The target is an HPt (histidine-containing phosphotransfer) domain-containing protein from Rhodobacterales.

Target sequence: MENADIDLAALKRLLEVVGGDVEELEDLRNDYFEDAPELVRRILDAAGRADLTALKIAAHTLKSNARDFGAARLAELCAVLERTCLEGGPEDPVGLARRIRDEEDLARRALAGLNLGDLEGPRSER

Starting minibinder sequence: GVEEALAIVEASFSKIAARLFRTIVKRIRAGDEKAKEQLRELLGSYFPNQYRRLMELMRDVLNS

Computed backbone of the complex, before any changes:
């Protein structure tokens, strides 16, 4: 099983947006940790009742948050879910929702393991 | 104004997005001119359909 890889360029972009303030980026990551599992629960619930509007909305939000934090695999799955909701619904919404749940868990663990202070790394790197 | 724009961001997208925009507004108010261009880029990226409206609501910060 392949681990979720976090796109460090995305995190460096977020750090730049917050003015290099690592503490503020830490706070944003904590907000993500609170929000992402809730969005997954919404996706699972909406998939179970085939509510394409609720699926699309929750998938869109999680996609955007995941992209910001470099969780590219999670963002890709959410983009597929969002797009297929616009096209009449995914063939297996519960199955796709479960893949999103599993990938969110992997992404969250990978993000939690990162030392955000390391993103300021020495400029002398090649 | 700015508070109205931030409320729109939070209601239309997420609290994370609103927090990002609030942080960049604080940088602009502290004199960071680079943050003005970052705000324009984020508005265009997050809200392409509301870009003109949000730019107008944030005008005072962008022109500060």
């Amino acid at each position: 099983m392949e681990n979720a890889d976090i796109d460090l360029a995305a995190l460096k972009r977020l750090l730049e947006v917050v003015g290099g303030d690592v503490e503020e980026l830490e706070d944003l990551r904590n907000d993500y940790f609170e929000d992402a599992p809730e969005l997954v629960r919404r996706i699972l619930d909406a998939a179970g009742r085939a509510d394409l509007t609720a699926l699309k909305i929750a998938a869109h939000t999680l996609k955007s948050n995941a992209r910001d934090f470099g969780a590219a695999r999670l963002a890709e799955l959410c983009a597929v879910l969002e797009r297929t909701c616009l096209e009449g619904g995914p063939e297996d919404p519960v199955g796709l929702a479960r893949r999103i749940r599993d990938e969110e868990d992997l992404a969250r663990r990978a993000l939690a393991g990162l030392n955000l202070g390391d993103l300021e790394g020495p400029r002398s790197e090649r | 104004g700015v508070e109205e724009a931030l409320a729109i961001v939070e209601a239309s997208f997420s609290k994370i997005a609103a927090r990002l925009f609030r942080t960049i507004v604080k940088r602009i108010r502290a004199g960071d001119e680079k943050a003005k261009e970052q705000l324009r880029e984020l508005l265009g990226s997050y809200f392409p359909n509301q870009y003109r409206r949000l730019m107008e609501l944030m005008r005072d910060v962008l022109n500060s």

Every structure here is a computed model, and every binding outcome is a prediction drawn from those models rather than a measurement.

The first candidate carries L20F, in the binder's second helix, and the modelled interface deteriorates. In the starting design, L20 rests against the target's L14 and L28. With phenylalanine there, the binder cannot be placed reliably, so there are no new contacts to compare. The rigid ring may be too bulky for the space. The starting design remains the parent, the best design so far and the one that receives the next edit.

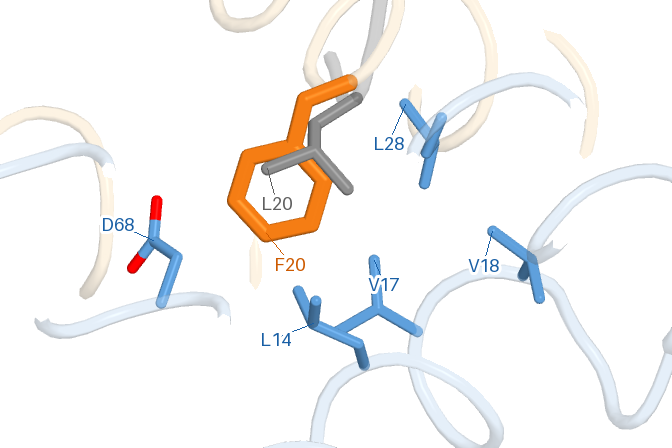
L20F near target residues L14, V17, V18, L28 and D68, with the old side chain in gray, the new one in orange and the target's residues in blue. In every panel, a dashed line is a polar contact in that particular model; the text counts only contacts that most of the models share.

T23Y, about a turn further along the helix, is predicted to be neutral. Threonine touches the target's V18 and E24 and forms a hydrogen bond with E24. Tyrosine keeps both neighbours but gives up the bond, which suggests that the bond is dispensable here. The parent keeps T23.

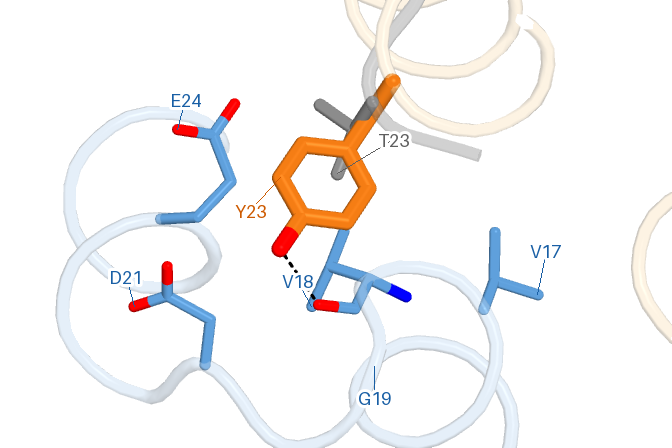
T23Y beside target residues V17, V18, G19, D21 and E24.

In the third helix, K34R is expected to make little difference. Lysine only grazes the target's E16, and so does arginine. Exchanging one positive side chain for another adds no firm contact, and the edit is not kept.

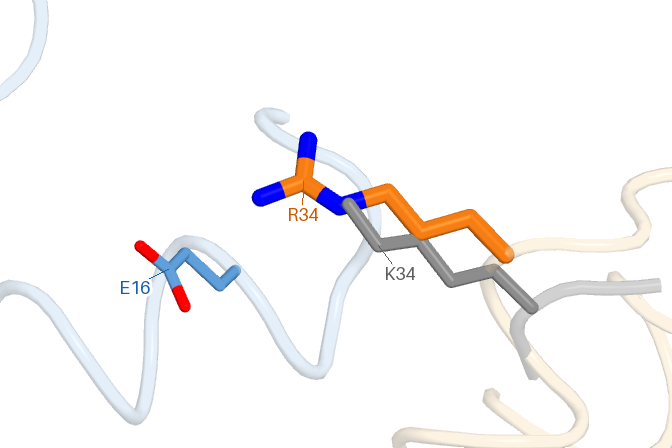
K34R with the target's E16.

Back in the second helix, L20Y is predicted to be harmful. Where leucine meets the target's L14 and L28, tyrosine leaves the model without a dependable arrangement of the two proteins. Both aromatic replacements fare poorly, so ring size or shape is a plausible cause. The parent is unchanged.

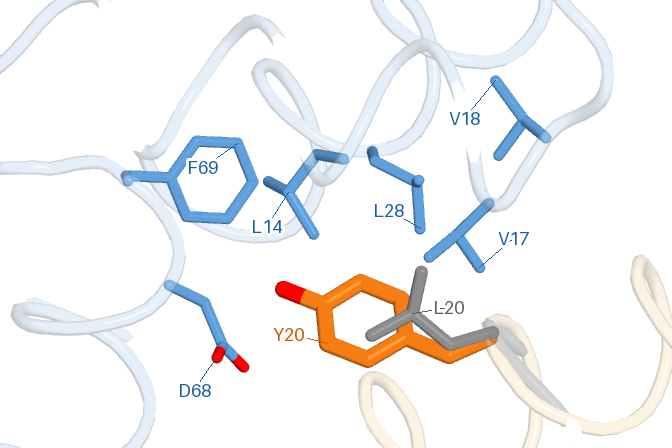
L20Y laid onto the parent's pose, among target residues L14, V17, V18, L28, D68 and F69.

The next candidate, K34G, is predicted to be harmless. Removing the side chain ends its faint contact with the target's E16. Glycine also tends to destabilize helices, but no clear penalty appears here. With no gain either, the edit is set aside.

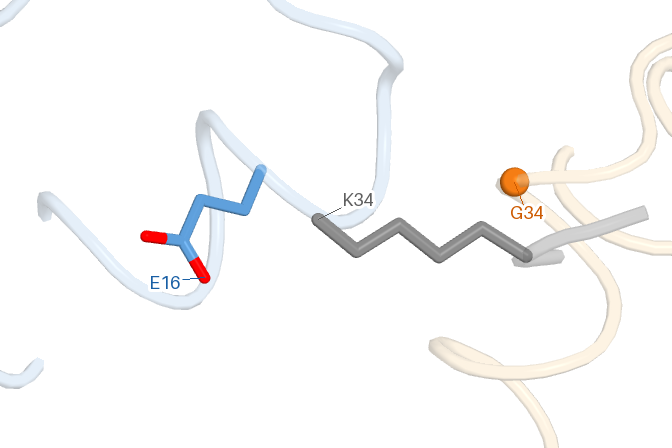
K34G across from the target's E16.

With K34S, the modelled interface holds about level. Serine makes no lasting contact where lysine brushed the target's E16. Elsewhere, the binder's Q38 gains a hydrogen bond to the backbone of E16, while its F13 loses touch with the target's H60. These and other small shifts bring no net advantage, so lysine stays.

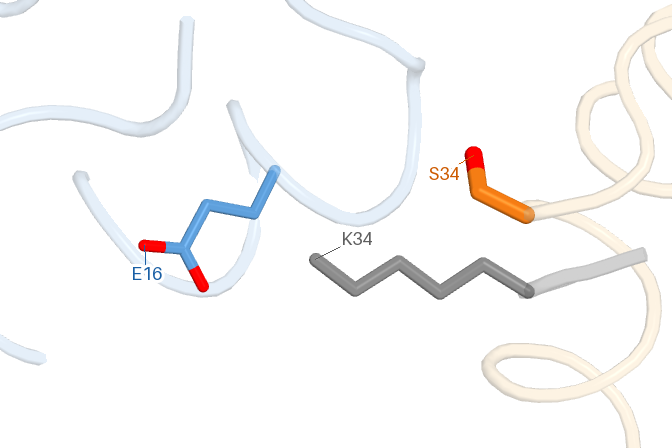
K34S shown with target residue E16.

T23S, in the second helix, is expected neither to help nor to hurt. Serine lacks threonine's methyl group and still touches the target's V18, but it loses both the contact and the hydrogen bond with E24. Position 23 appears to tolerate smaller and larger side chains alike. The parent stands.

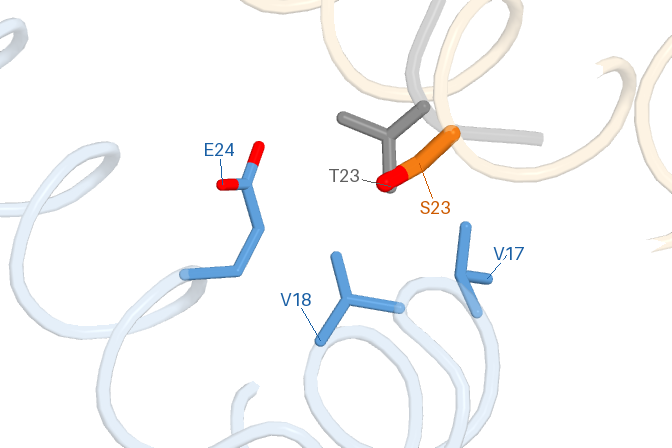
T23S next to the target's V17, V18 and E24.

A turn earlier in that helix, R19Y is predicted to be neutral. Arginine forms salt bridges with an acidic patch on the target, made of E24, D27 and D31, and lies against L28. Tyrosine gives up the salt bridges but keeps the L28 contact and donates a hydrogen bond to E24. New hydrogen bonds from the binder's S12 backbone and S14, to the target's H60 and N65 respectively, may help offset the loss. The edit is not carried forward.

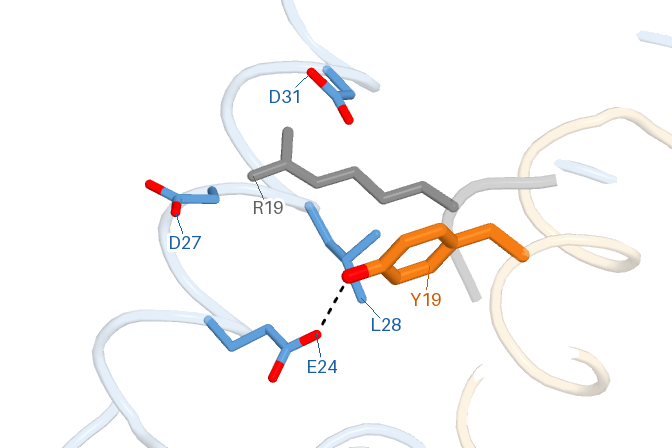
R19Y facing target residues E24, D27, L28 and D31.

K34H leaves the modelled interface about as good as the parent's. Histidine finds no steady partner to replace lysine's glancing contact with the target's E16. This third-helix position seems to contribute little, and it remains lysine.

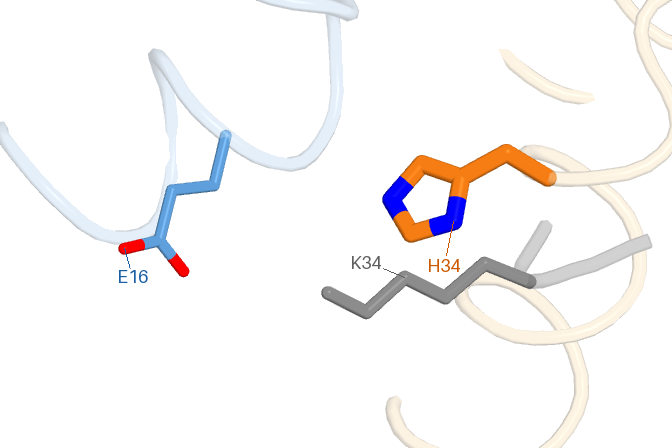
K34H alongside the target's E16.

The candidate with R19K is expected to bind about as well as the parent. Lysine retains the contact with the target's L28 and the salt bridge to D31, but not those to E24 and D27. Arginine's broad guanidinium group can engage several acids at once, yet engaging part of the patch appears sufficient. R19 stays.

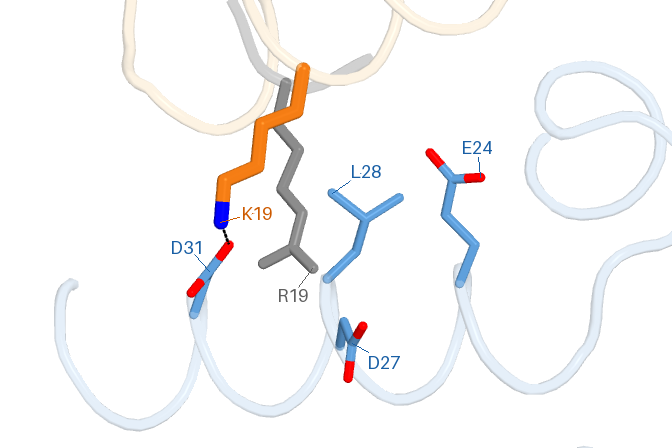
R19K with the target's E24, D27, L28 and D31.

With L20Q, the modelled interface improves greatly. Leucine offers only nonpolar contact, with the target's L14 and L28. Glutamine lies against L14 and V17 and adds a hydrogen bond to the target's D68. Nearby, the binder's S14 gains a hydrogen bond to the target's N65, and the binder's I16 trades contact with D35 for F69.

A likely reading is that this site is only partly hydrophobic. Glutamine's slim, flexible stem can follow the nonpolar surface while its amide reaches the aspartate, a combination that leucine and the bulky rings apparently cannot supply. This candidate becomes the parent.

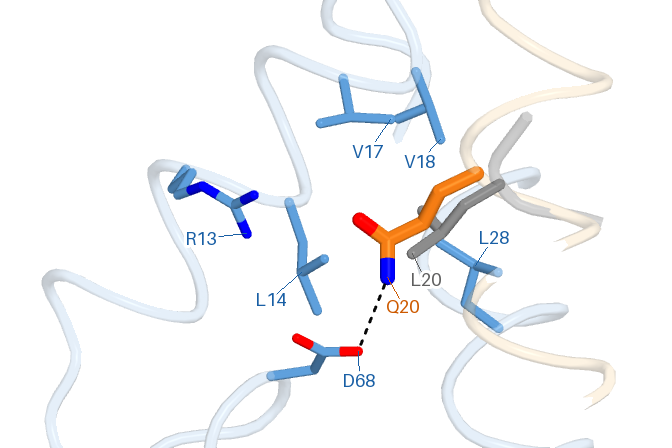
L20Q among target residues R13, L14, V17, V18, L28 and D68.

On this new parent, R19L is predicted to be strongly deleterious. Arginine bridges to the target's E24, D27 and D31, whereas the leucine variant yields no trustworthy binding geometry. Tyrosine and lysine, tolerated on the earlier parent, each have a polar tip that bonds to part of this patch. Leucine has none, which suggests that the acids need a polar partner, though not necessarily a charged one. The edit is dropped.

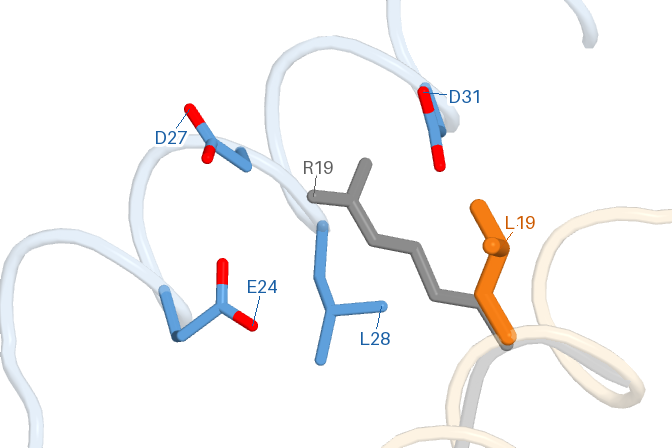
R19L superimposed on the parent's pose, near the target's E24, D27, L28 and D31.

I16V, near the start of the second helix, is expected to help a great deal. Valine is one carbon smaller than isoleucine yet keeps the contacts with the target's D31, Y32, N65 and F69. What changes is the bonding around it. The backbones of the binder's V16 and K15 now form hydrogen bonds to the target's D35, as does the binder's S14, and K15 settles against the target's D31.

The first turn of a helix has free backbone NH groups that pair well with an aspartate, and the smaller side chain probably lets this end sit close enough to use them. The parent now carries I16V and L20Q.

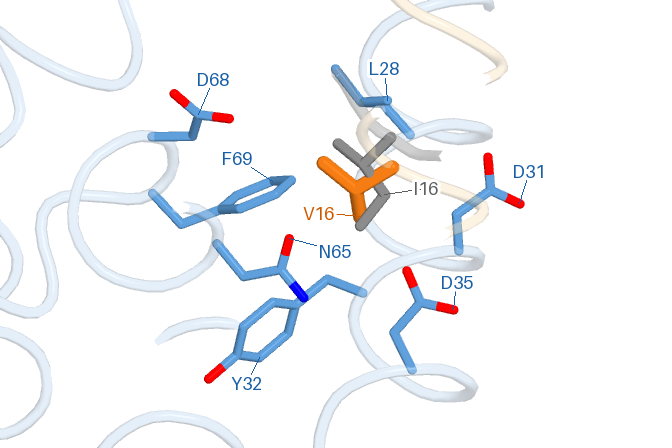
I16V surrounded by target residues L28, D31, Y32, D35, N65, D68 and F69.

The modelled interface deteriorates sharply with Q38K, in the third helix. Both glutamine and lysine touch the target's V17, so the local contact does not explain the result. Further away, the binder's Q20 loses V17 and its hydrogen bond to D68, the binder's S14 loses its bond to D35, and its F13 moves against the target's H60, T61 and S64. The longer, charged side chain may nudge the whole binder into a less favorable position. Q38 is retained.

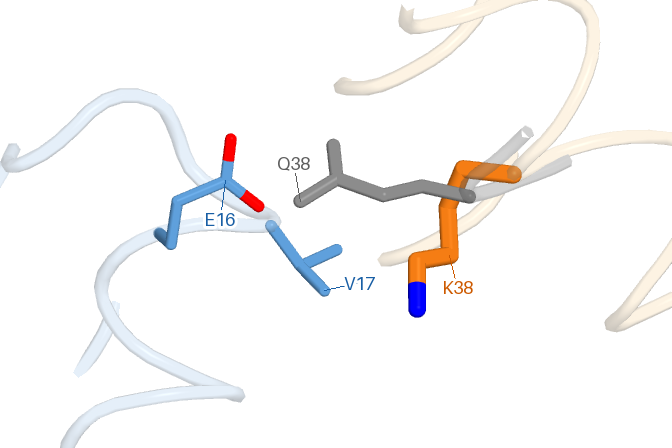
Q38K beside the target's E16 and V17.

F13G, in the loop before the second helix, is predicted to be beneficial. In the parent, phenylalanine only skims the target's D35 and R42, and glycine keeps just a slight touch on D35. That aspartate gains a contact with the binder's K15 and loses its hydrogen bond with S14. The exchange alone does not clearly account for the gain. Perhaps shedding an underused ring and loosening the loop helps the helix seat itself. F13G joins I16V and L20Q in the parent.

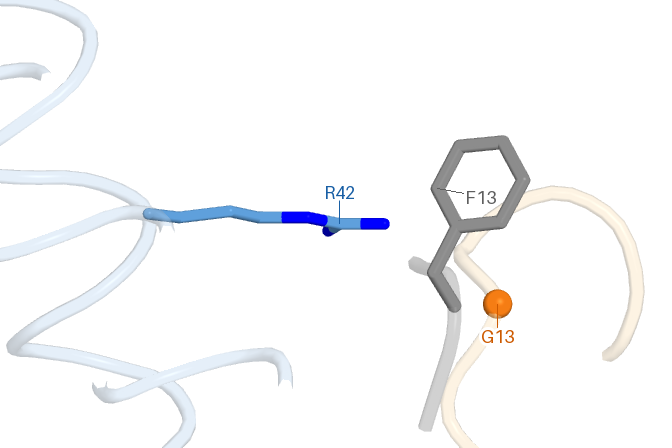
F13G shown with the target's R42.

Toward the far end of the second helix, R27F is predicted to be harmless. Arginine rests on the target's V17 and forms hydrogen bonds to the backbone of E16 and V17. Phenylalanine cannot make those bonds and lies against V18 and G19 instead. Nonpolar contact may compensate, but it offers no advantage, and the parent keeps arginine.

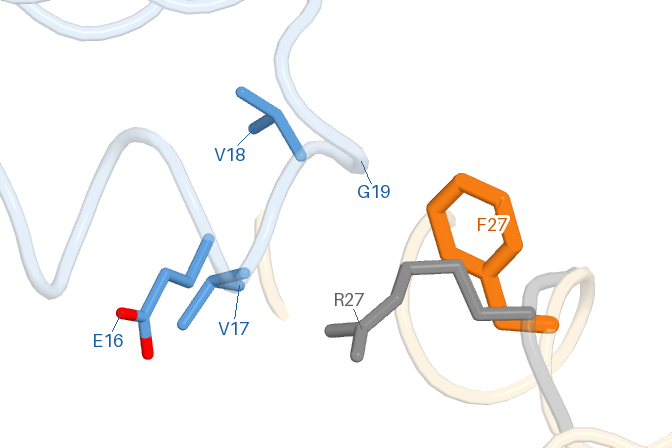
R27F near target residues E16, V17, V18 and G19.

K34E reverses a charge in the third helix and is expected to have little effect. In the current parent, K34 forms a salt bridge with the target's E16, while glutamate has no stable contact. Salt bridges exposed to water often contribute little, which would fit the indifference of this position to every replacement tried. The edit is not adopted.

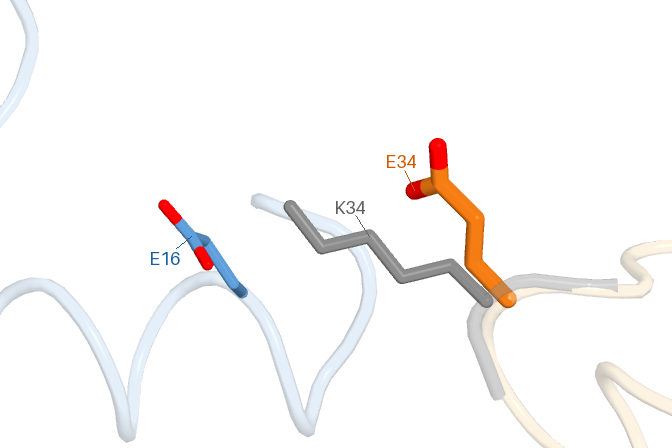
K34E opposite the target's E16.

A turn along the same helix, Q38A is predicted to be neutral. Glutamine sits against the target's V17, which alanine hardly reaches. That contact therefore seems optional, and the predicted harm from Q38K more likely comes from adding lysine than from removing glutamine. The parent is unchanged.

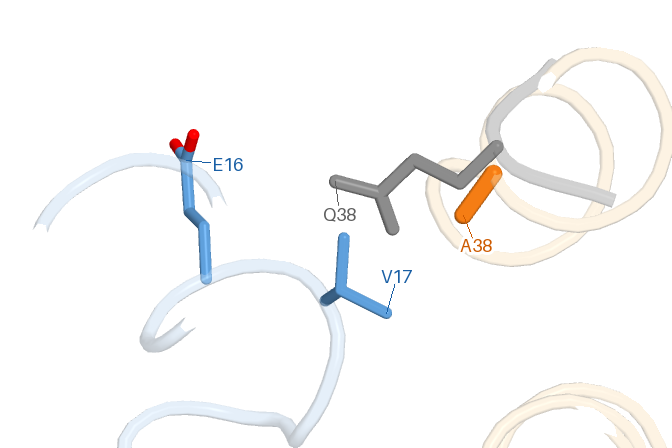
Q38A with target residues E16 and V17.

With R27I, the modelled interface neither improves nor deteriorates appreciably. Isoleucine touches the target's V18, replacing arginine's contact with V17 and its hydrogen bonds to the backbone of E16 and V17. As with phenylalanine, a nonpolar contact appears to be an adequate substitute, and R27 stays.

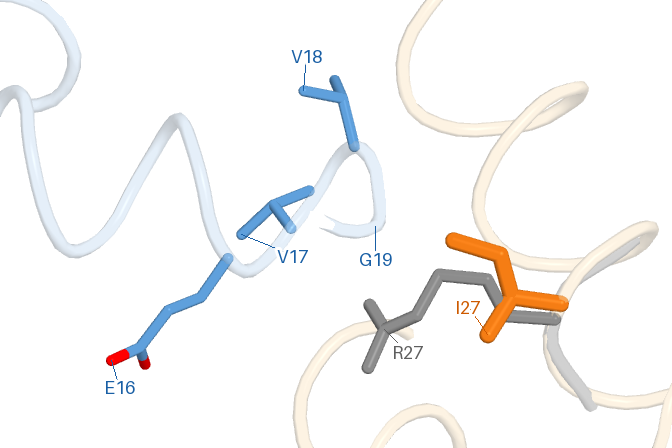
R27I beside the target's E16, V17, V18 and G19.

The best design overall combines F13G, I16V and L20Q. It is predicted to bind far better than the starting design, and its interface is modelled with confidence.

Final sequence: GVEEALAIVEASGSKVAARQFRTIVKRIRAGDEKAKEQLRELLGSYFPNQYRRLMELMRDVLNS

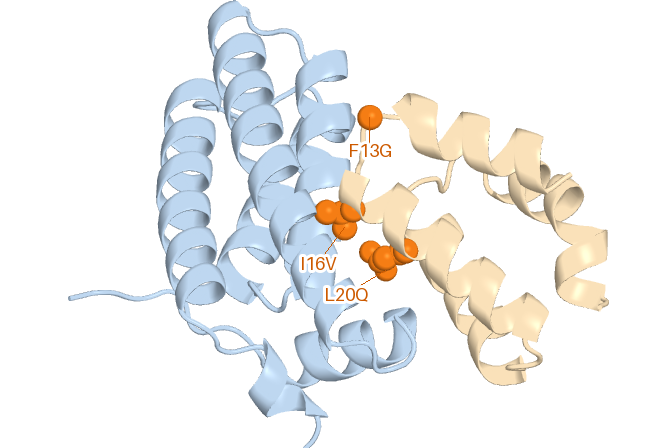
The whole final complex, with the target in pale blue, the binder in pale orange and the F13G, I16V and L20Q positions as orange spheres.

Against this target, the predictions favor a binder whose second helix carries the interface through positions 16, 19 and 20. Position 16 is best served by a compact hydrophobic side chain. Valine fits against the target's L28, Y32 and F69 while the backbone at binder positions 15 and 16 bonds to the target's D35. Position 20 favors glutamine, which in the final model touches the target's V17 and L28 and forms a hydrogen bond with D68. Position 19 appears to need a positive or hydrogen-bonding tip for the target's acidic E24, D27 and D31. In the preceding loop, glycine is favored over phenylalanine at position 13.

Around this core, the binder's K15 pairs with the target's E34, its I24 touches V17, and its S45, Y46 and P48 together meet the target's H60, S64, N65 and D68. These positions were not varied, so their preferences are unknown. Binder positions 23, 27 and 34 tolerate every replacement tried, and position 38 accepts alanine. The predictions argue against aromatic rings at 20, a purely nonpolar side chain such as leucine at 19, and lysine at 38.